# Fitting a nanobody to a helix and strand edge of a UPF0102 protein

How can a binder cover a greasy patch without stranding the charges around it? On the bacterial UPF0102 protein SAMN06264868_10488, a helix and a neighboring strand present aromatic and aliphatic side chains bordered by acidic ones. Burying the former is generally favorable, while the latter need water or a polar partner.

Target sequence: MNNKTKIGKEKEDIAVEYLKNKGYQIIARNFKSRFGEIDIIAKDKNTIIIVEVRSKSYDSFGYPQETITKSKIEKIIKTTYQFLSKNDIYFEELRFDVIAILKDNILHIENAFEIR

Starting nanobody: EVQLVESGGGLVQPGGSLRLSCAASRFPSRFPKLYWVRQAPGKGLEWVSEIDKVLYETKYPDSVKGRFTISRDNAKNTLYLQMNSLRPEDTAVYYCAAGSFTGGSSGDLSAIDYRGQGTLVTVSS

All structures and shifts in binding described here are computed, and none has been checked by experiment. Numbering runs sequentially along each chain, without an antibody scheme. Each candidate is made from and compared with the template, the best design so far.

## 1. D52I

In the binder's CDR2 loop, D52 hydrogen-bonds to target Y81. With isoleucine there, predicted affinity decreases. The candidate cannot be placed reliably, but a plausible cause is that isoleucine offers the tyrosine hydroxyl no partner.

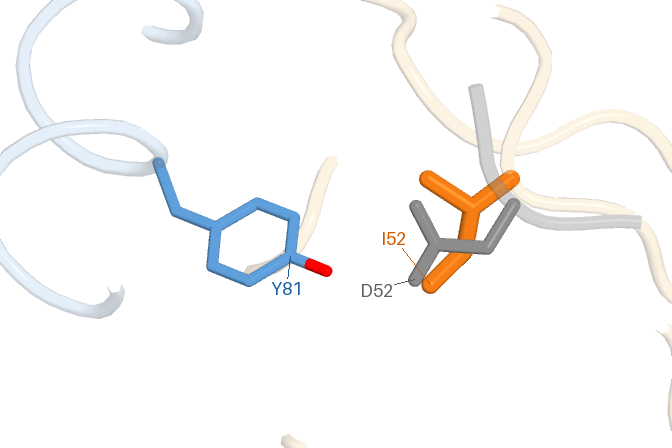
D52I overlaid on the template's pose near target Y81, with the old side chain gray, the new one orange and target residues blue. These views use one predicted model apiece and draw its polar contacts as dashes; the text goes by what most predictions agree on, which may be fewer bonds.

## 2. L55R

L55, also in CDR2, rests against target I77 and I115. Arginine is predicted to improve binding, and this candidate becomes the template. R55 still touches I77 and adds a salt bridge to target E74 and a hydrogen bond to Y81. Its hydrocarbon stem and charged tip seem well matched to a spot where greasy surface meets an acid.

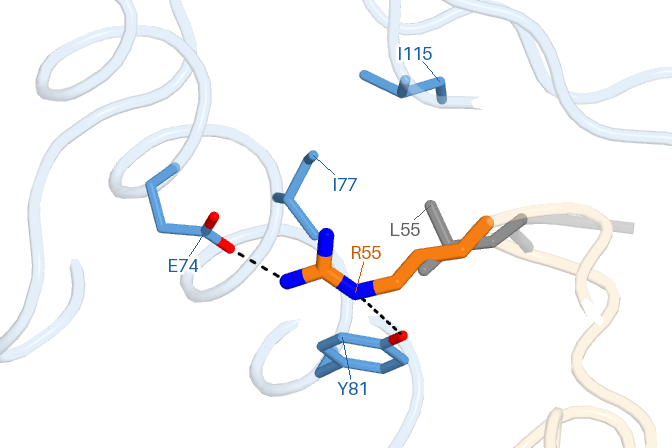
L55R with target E74, I77, Y81 and I115.

## 3. R30Y

R30 in CDR1 lies against target S85, at the end of the helix. Predicted affinity is far lower with tyrosine. No dependable structure emerges, though a rigid ring may fit poorly where a flexible, positive side chain sat.

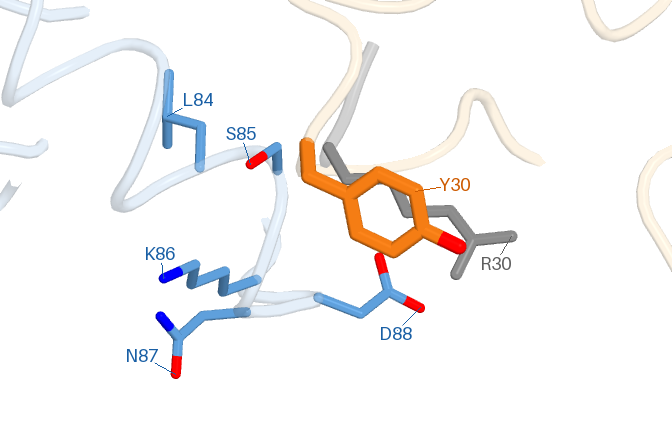
R30Y overlaid on the template's pose near target L84, S85 and D88.

## 4. R30L

Leucine now replaces the same arginine beside target S85. This candidate comes out far behind in the prediction, and its placement is uncertain. Since an aliphatic chain does not serve either, hydrophobic contact alone is probably insufficient here.

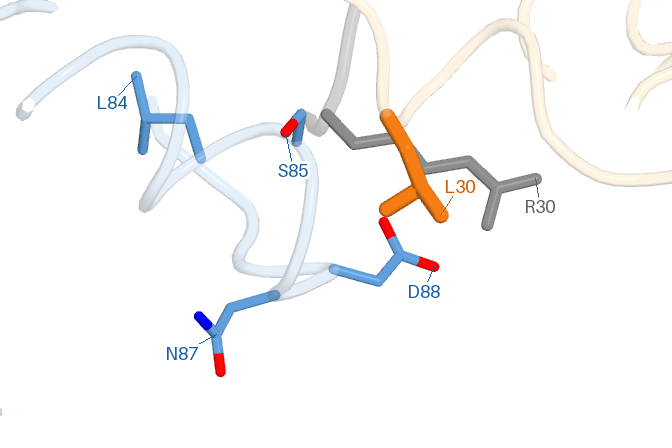
R30L with target L84, S85, N87 and D88.

## 5. V54L

V54 in CDR2 nestles among target T80, Y81, L94 and F96. Lengthening it to leucine is predicted to be very harmful. The resulting contacts are unclear, but the space between helix and strand may be too snug for the longer, differently branched side chain.

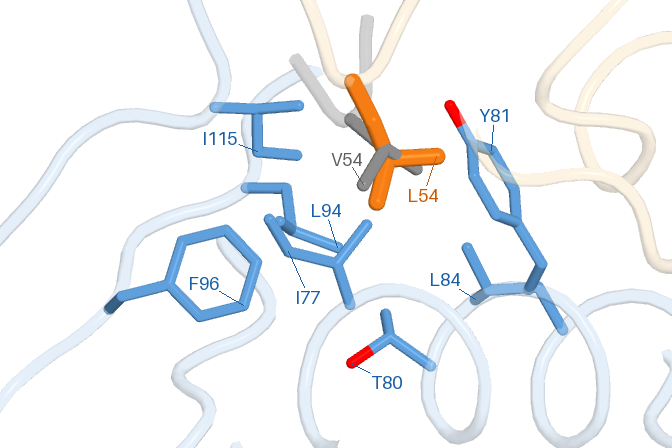
V54L among target T80, Y81, L94 and F96.

## 6. S29G

S29 in CDR1 touches target I89 and F91, hydrogen-bonds to the I89 backbone, and bonds to D88 through its own backbone. Predicted affinity increases with glycine, which joins the template. G29 keeps only the D88 bond, but binder R30 now meets D88 too, with a salt bridge and a backbone hydrogen bond. Glycine probably lets the loop settle so that its neighbor reaches the acid.

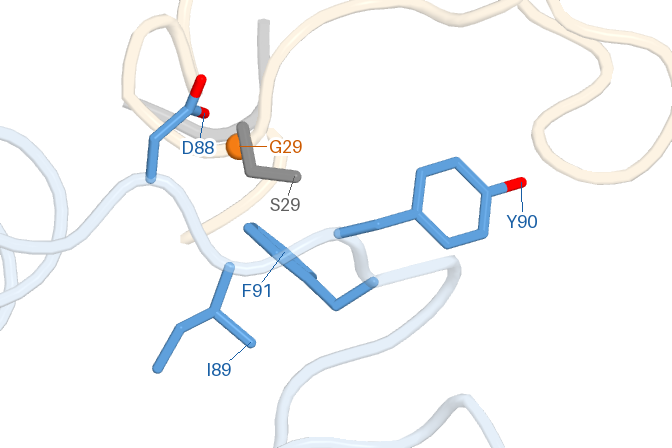
S29G beside target D88, I89, Y90 and F91.

## 7. K53S+Y56G

In CDR2, K53 touches target F91 and bonds to its backbone, while Y56 hydrogen-bonds to target E93, the L94 backbone and, through its own backbone, R116. The paired replacements are predicted to impair binding. S53 still touches F91 without the bond, and G56 makes no lasting contact. Losing the hold on the strand is a likely cause, although the two effects are not separated.

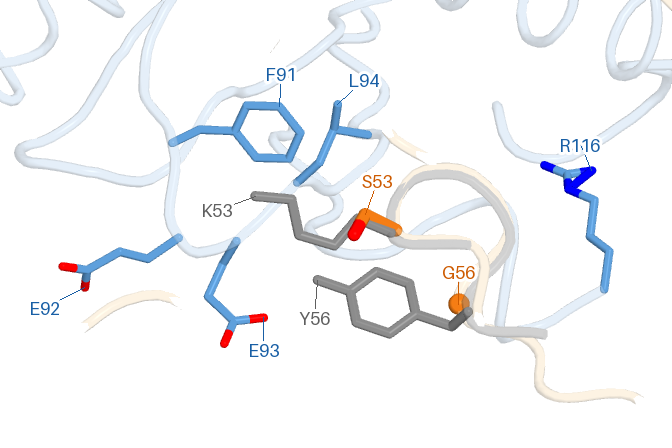
K53S+Y56G with target F91, E93, L94 and R116.

## 8. R30N

The template's R30 now engages both S85 and D88 on the target. With asparagine, predicted affinity decreases sharply. N30 touches D88 without a salt bridge or backbone bond. Binder G29 and N74 lose their bonds to target D88 and E92, respectively, and binder V54 trades target F96 for L94. Arginine's reach and charge may therefore steady more than its own loop.

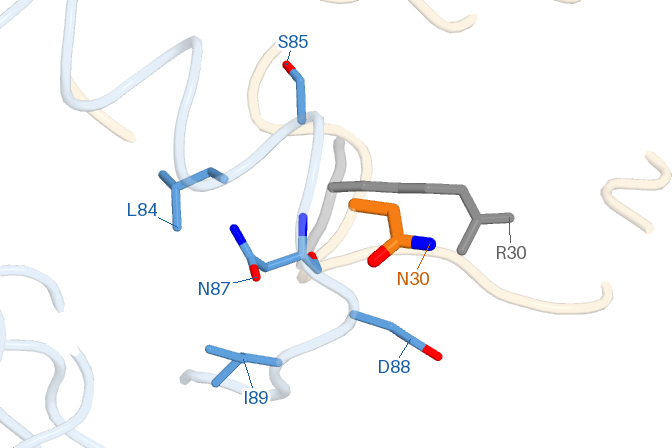
R30N near target S85, D88 and I89.

## 9. K53N+V54Y

Binder K53 contacts target F91, and V54 sits against target T80, Y81 and F96. Replacing both puts the candidate far behind in the prediction. There is no trustworthy pose, but crowding by tyrosine would agree with V54L; the asparagine may also contribute.

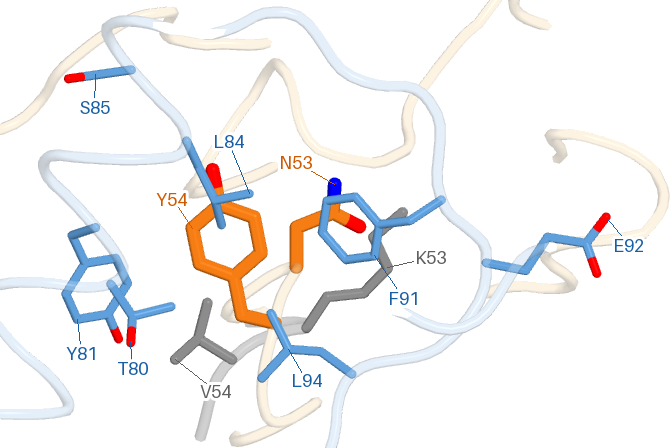
K53N+V54Y overlaid on the template's pose near target T80, Y81, F91 and L94.

## 10. R30G+D52Y

Binder R30 pairs with target D88, while D52 touches and hydrogen-bonds to target Y81. This combination is predicted to impair binding severely. Its geometry remains unresolved, and either lost polar interaction could be responsible, given the earlier replacements at both positions.

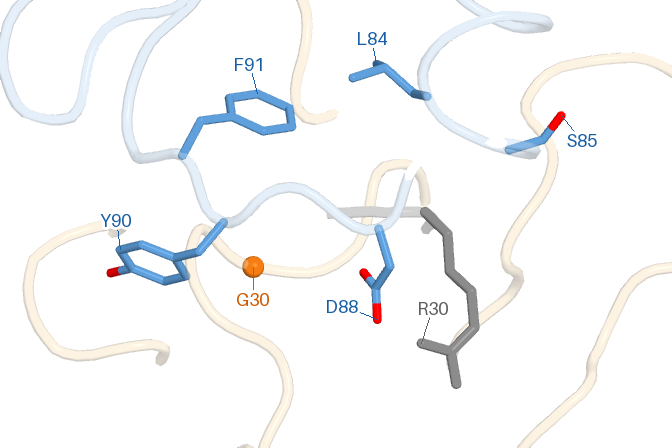
R30G overlaid on the template's pose near target L84, S85 and D88.

## 11. R55M

Binder R55 bonds to target E74 and Y81 while leaning on I77 and I115. Predicted affinity is lower with methionine. M55 retains both isoleucine contacts and binder V54 gains target L94, but the salt bridge and hydrogen bond disappear. As with leucine, the missing charged tip appears to matter.

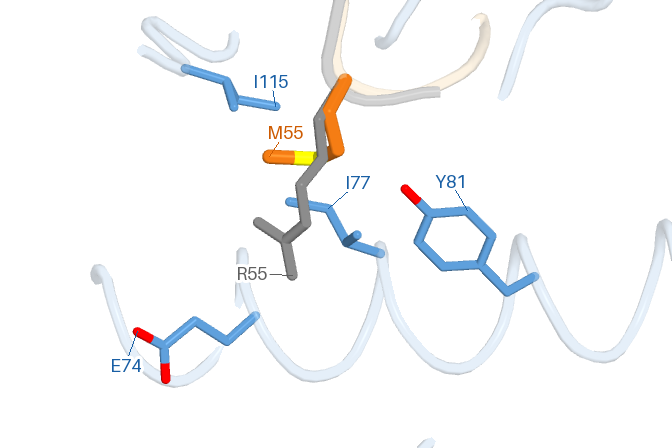
R55M with target E74, I77, Y81 and I115.

## 12. K53I

Binder K53 lies on target F91 and hydrogen-bonds to its backbone. Isoleucine is predicted to be harmless but offers no clear gain, so the template keeps lysine. I53 preserves the contact without the bond, suggesting that this bond contributes little.

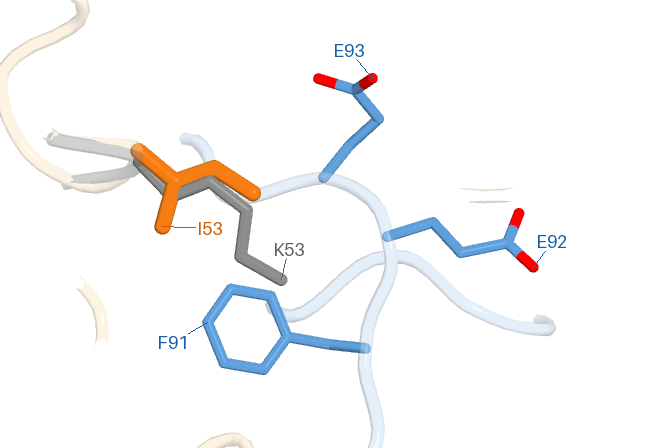
K53I beside target F91, E92 and E93.

## 13. P32A+K33F

In CDR1, P32 touches target Y81 and L84, and K33 also meets Y81. This candidate comes out ahead in the prediction, and both replacements enter the template. A32 and F33 each contact Y81, binder V54 gains target L94, and binder K53 loses its bond to F91. Phenylalanine may cover the tyrosine better, or removing proline may relax the loop; neither replacement is tested alone.

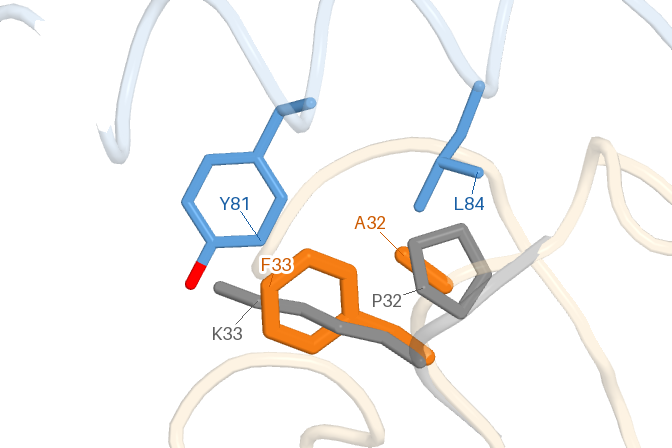
P32A+K33F with target Y81 and L84.

## 14. Y56F+F101M

Binder Y56 hydrogen-bonds to target E93 and the L94 backbone, while F101 in CDR3 covers target Y81, Q82 and S85. Together, the replacements are predicted to be harmful. F56, lacking a hydroxyl, exchanges those bonds for nonpolar contact with L94 and F96. M101 finds no stable partner, and binder V54 loses L94. The cost could arise at the strand, the helix or both.

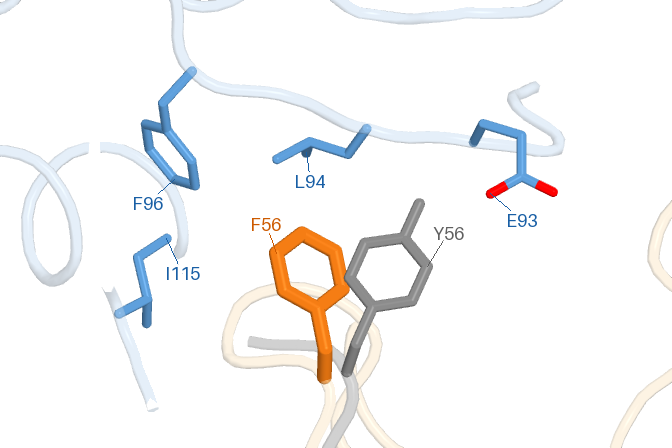
Y56F with target E93, L94, F96 and I115.

## 15. F101Y

Binder F101, spanning target Y81, Q82 and S85, receives a hydroxyl. Predicted affinity is essentially unchanged, and the template stays as it is. Y101 touches only Y81, so a ring against that residue may be enough.

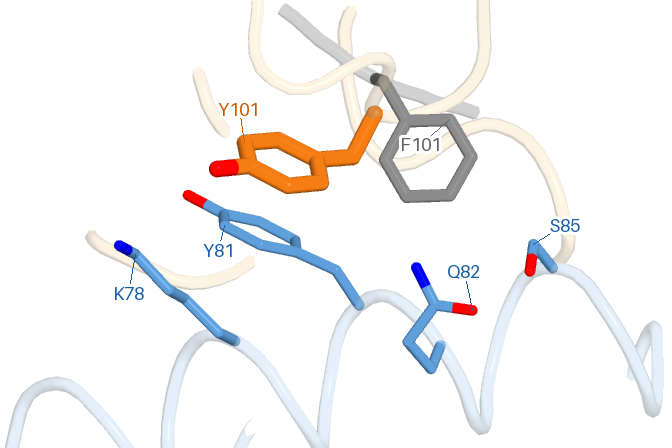
F101Y near target K78, Y81, Q82 and S85.

## 16. R55G

Glycine removes the binder side chain that reaches target E74, I77 and Y81. Predicted affinity decreases steeply, and the complex cannot be modelled with confidence. The penalty may exceed methionine's because glycine gives up the nonpolar stem as well as the charge.

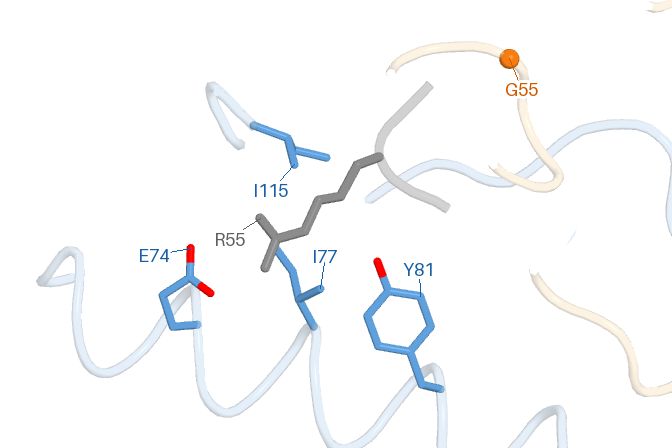
R55G overlaid on the template's pose near target E74, I77, Y81 and I115.

## 17. G29V

Binder G29 bonds through its backbone to target D88. Valine is predicted to impair binding greatly. Although no reliable pose is available, a branched side chain plausibly blocks a loop shape that glycine adopts easily and serine less well.

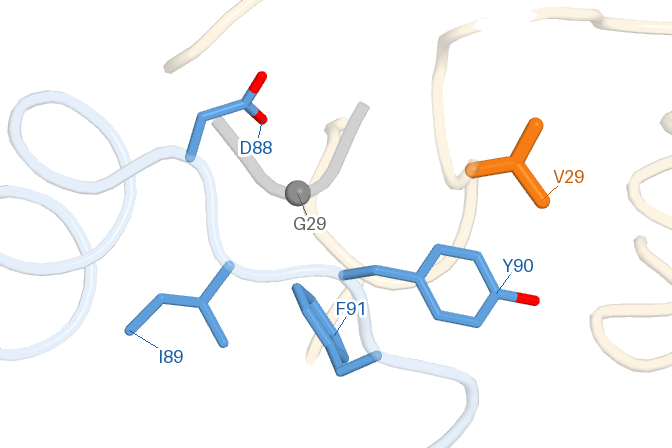
G29V beside target D88, I89, Y90 and F91.

## 18. F27Y+Y56W

F27 in CDR1 only grazes target Y90, while binder Y56 bonds to target E93 and the L94 backbone. For this pair, predicted affinity is lower. Y27 has no persistent contact, and W56 keeps only the L94 bond. Binder K53 regains its bond to F91, but G29 and R30 lose their backbone bonds to target D88, and R30 leaves S85. Either the missing E93 bond or the disturbed CDR1 could explain the result.

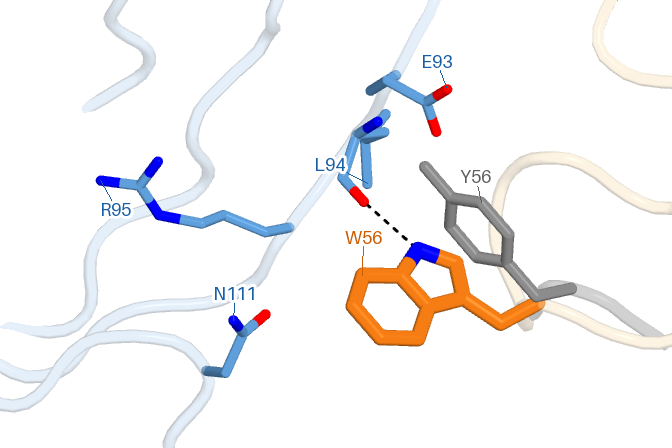
Y56W with target E93, L94, R95 and N111.

## What this target wants from a binder

The best design carries S29G+P32A+K33F+L55R. Its predicted affinity is far higher than that of the start, and its interface is modelled with confidence.

Final sequence: EVQLVESGGGLVQPGGSLRLSCAASRFPGRFAFLYWVRQAPGKGLEWVSEIDKVRYETKYPDSVKGRFTISRDNAKNTLYLQMNSLRPEDTAVYYCAAGSFTGGSSGDLSAIDYRGQGTLVTVSS

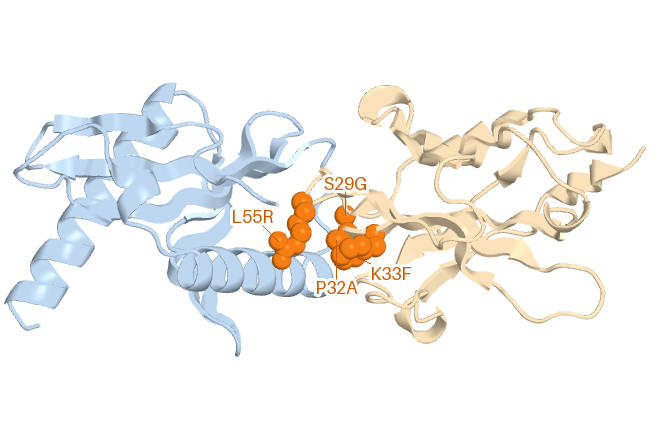
The final complex, with the target pale blue, the binder pale orange and side chains that differ from the start as orange spheres.

The predictions favor arginines at binder positions 30 and 55, paired with target D88 and E74. Between these salt bridges, target Y81 is the hub. It hydrogen-bonds to binder D52 and R55 and is surrounded by A32 and F33, favored as a pair, a compact valine at 54, and either phenylalanine or tyrosine at 101. Glycine is preferred at binder position 29, apparently for the freedom it gives the loop. Tyrosine at 56 seems worth keeping for its bonds to the target strand, though it is only ever changed alongside another residue. Position 53 accepts isoleucine as readily as lysine.

The same predictions argue against adding bulk at 29 or 54, exchanging either arginine for an uncharged residue, and making 52 hydrophobic. They favor a close fit over the greasy center, with polar partners for the tyrosine hydroxyl and the surrounding acids.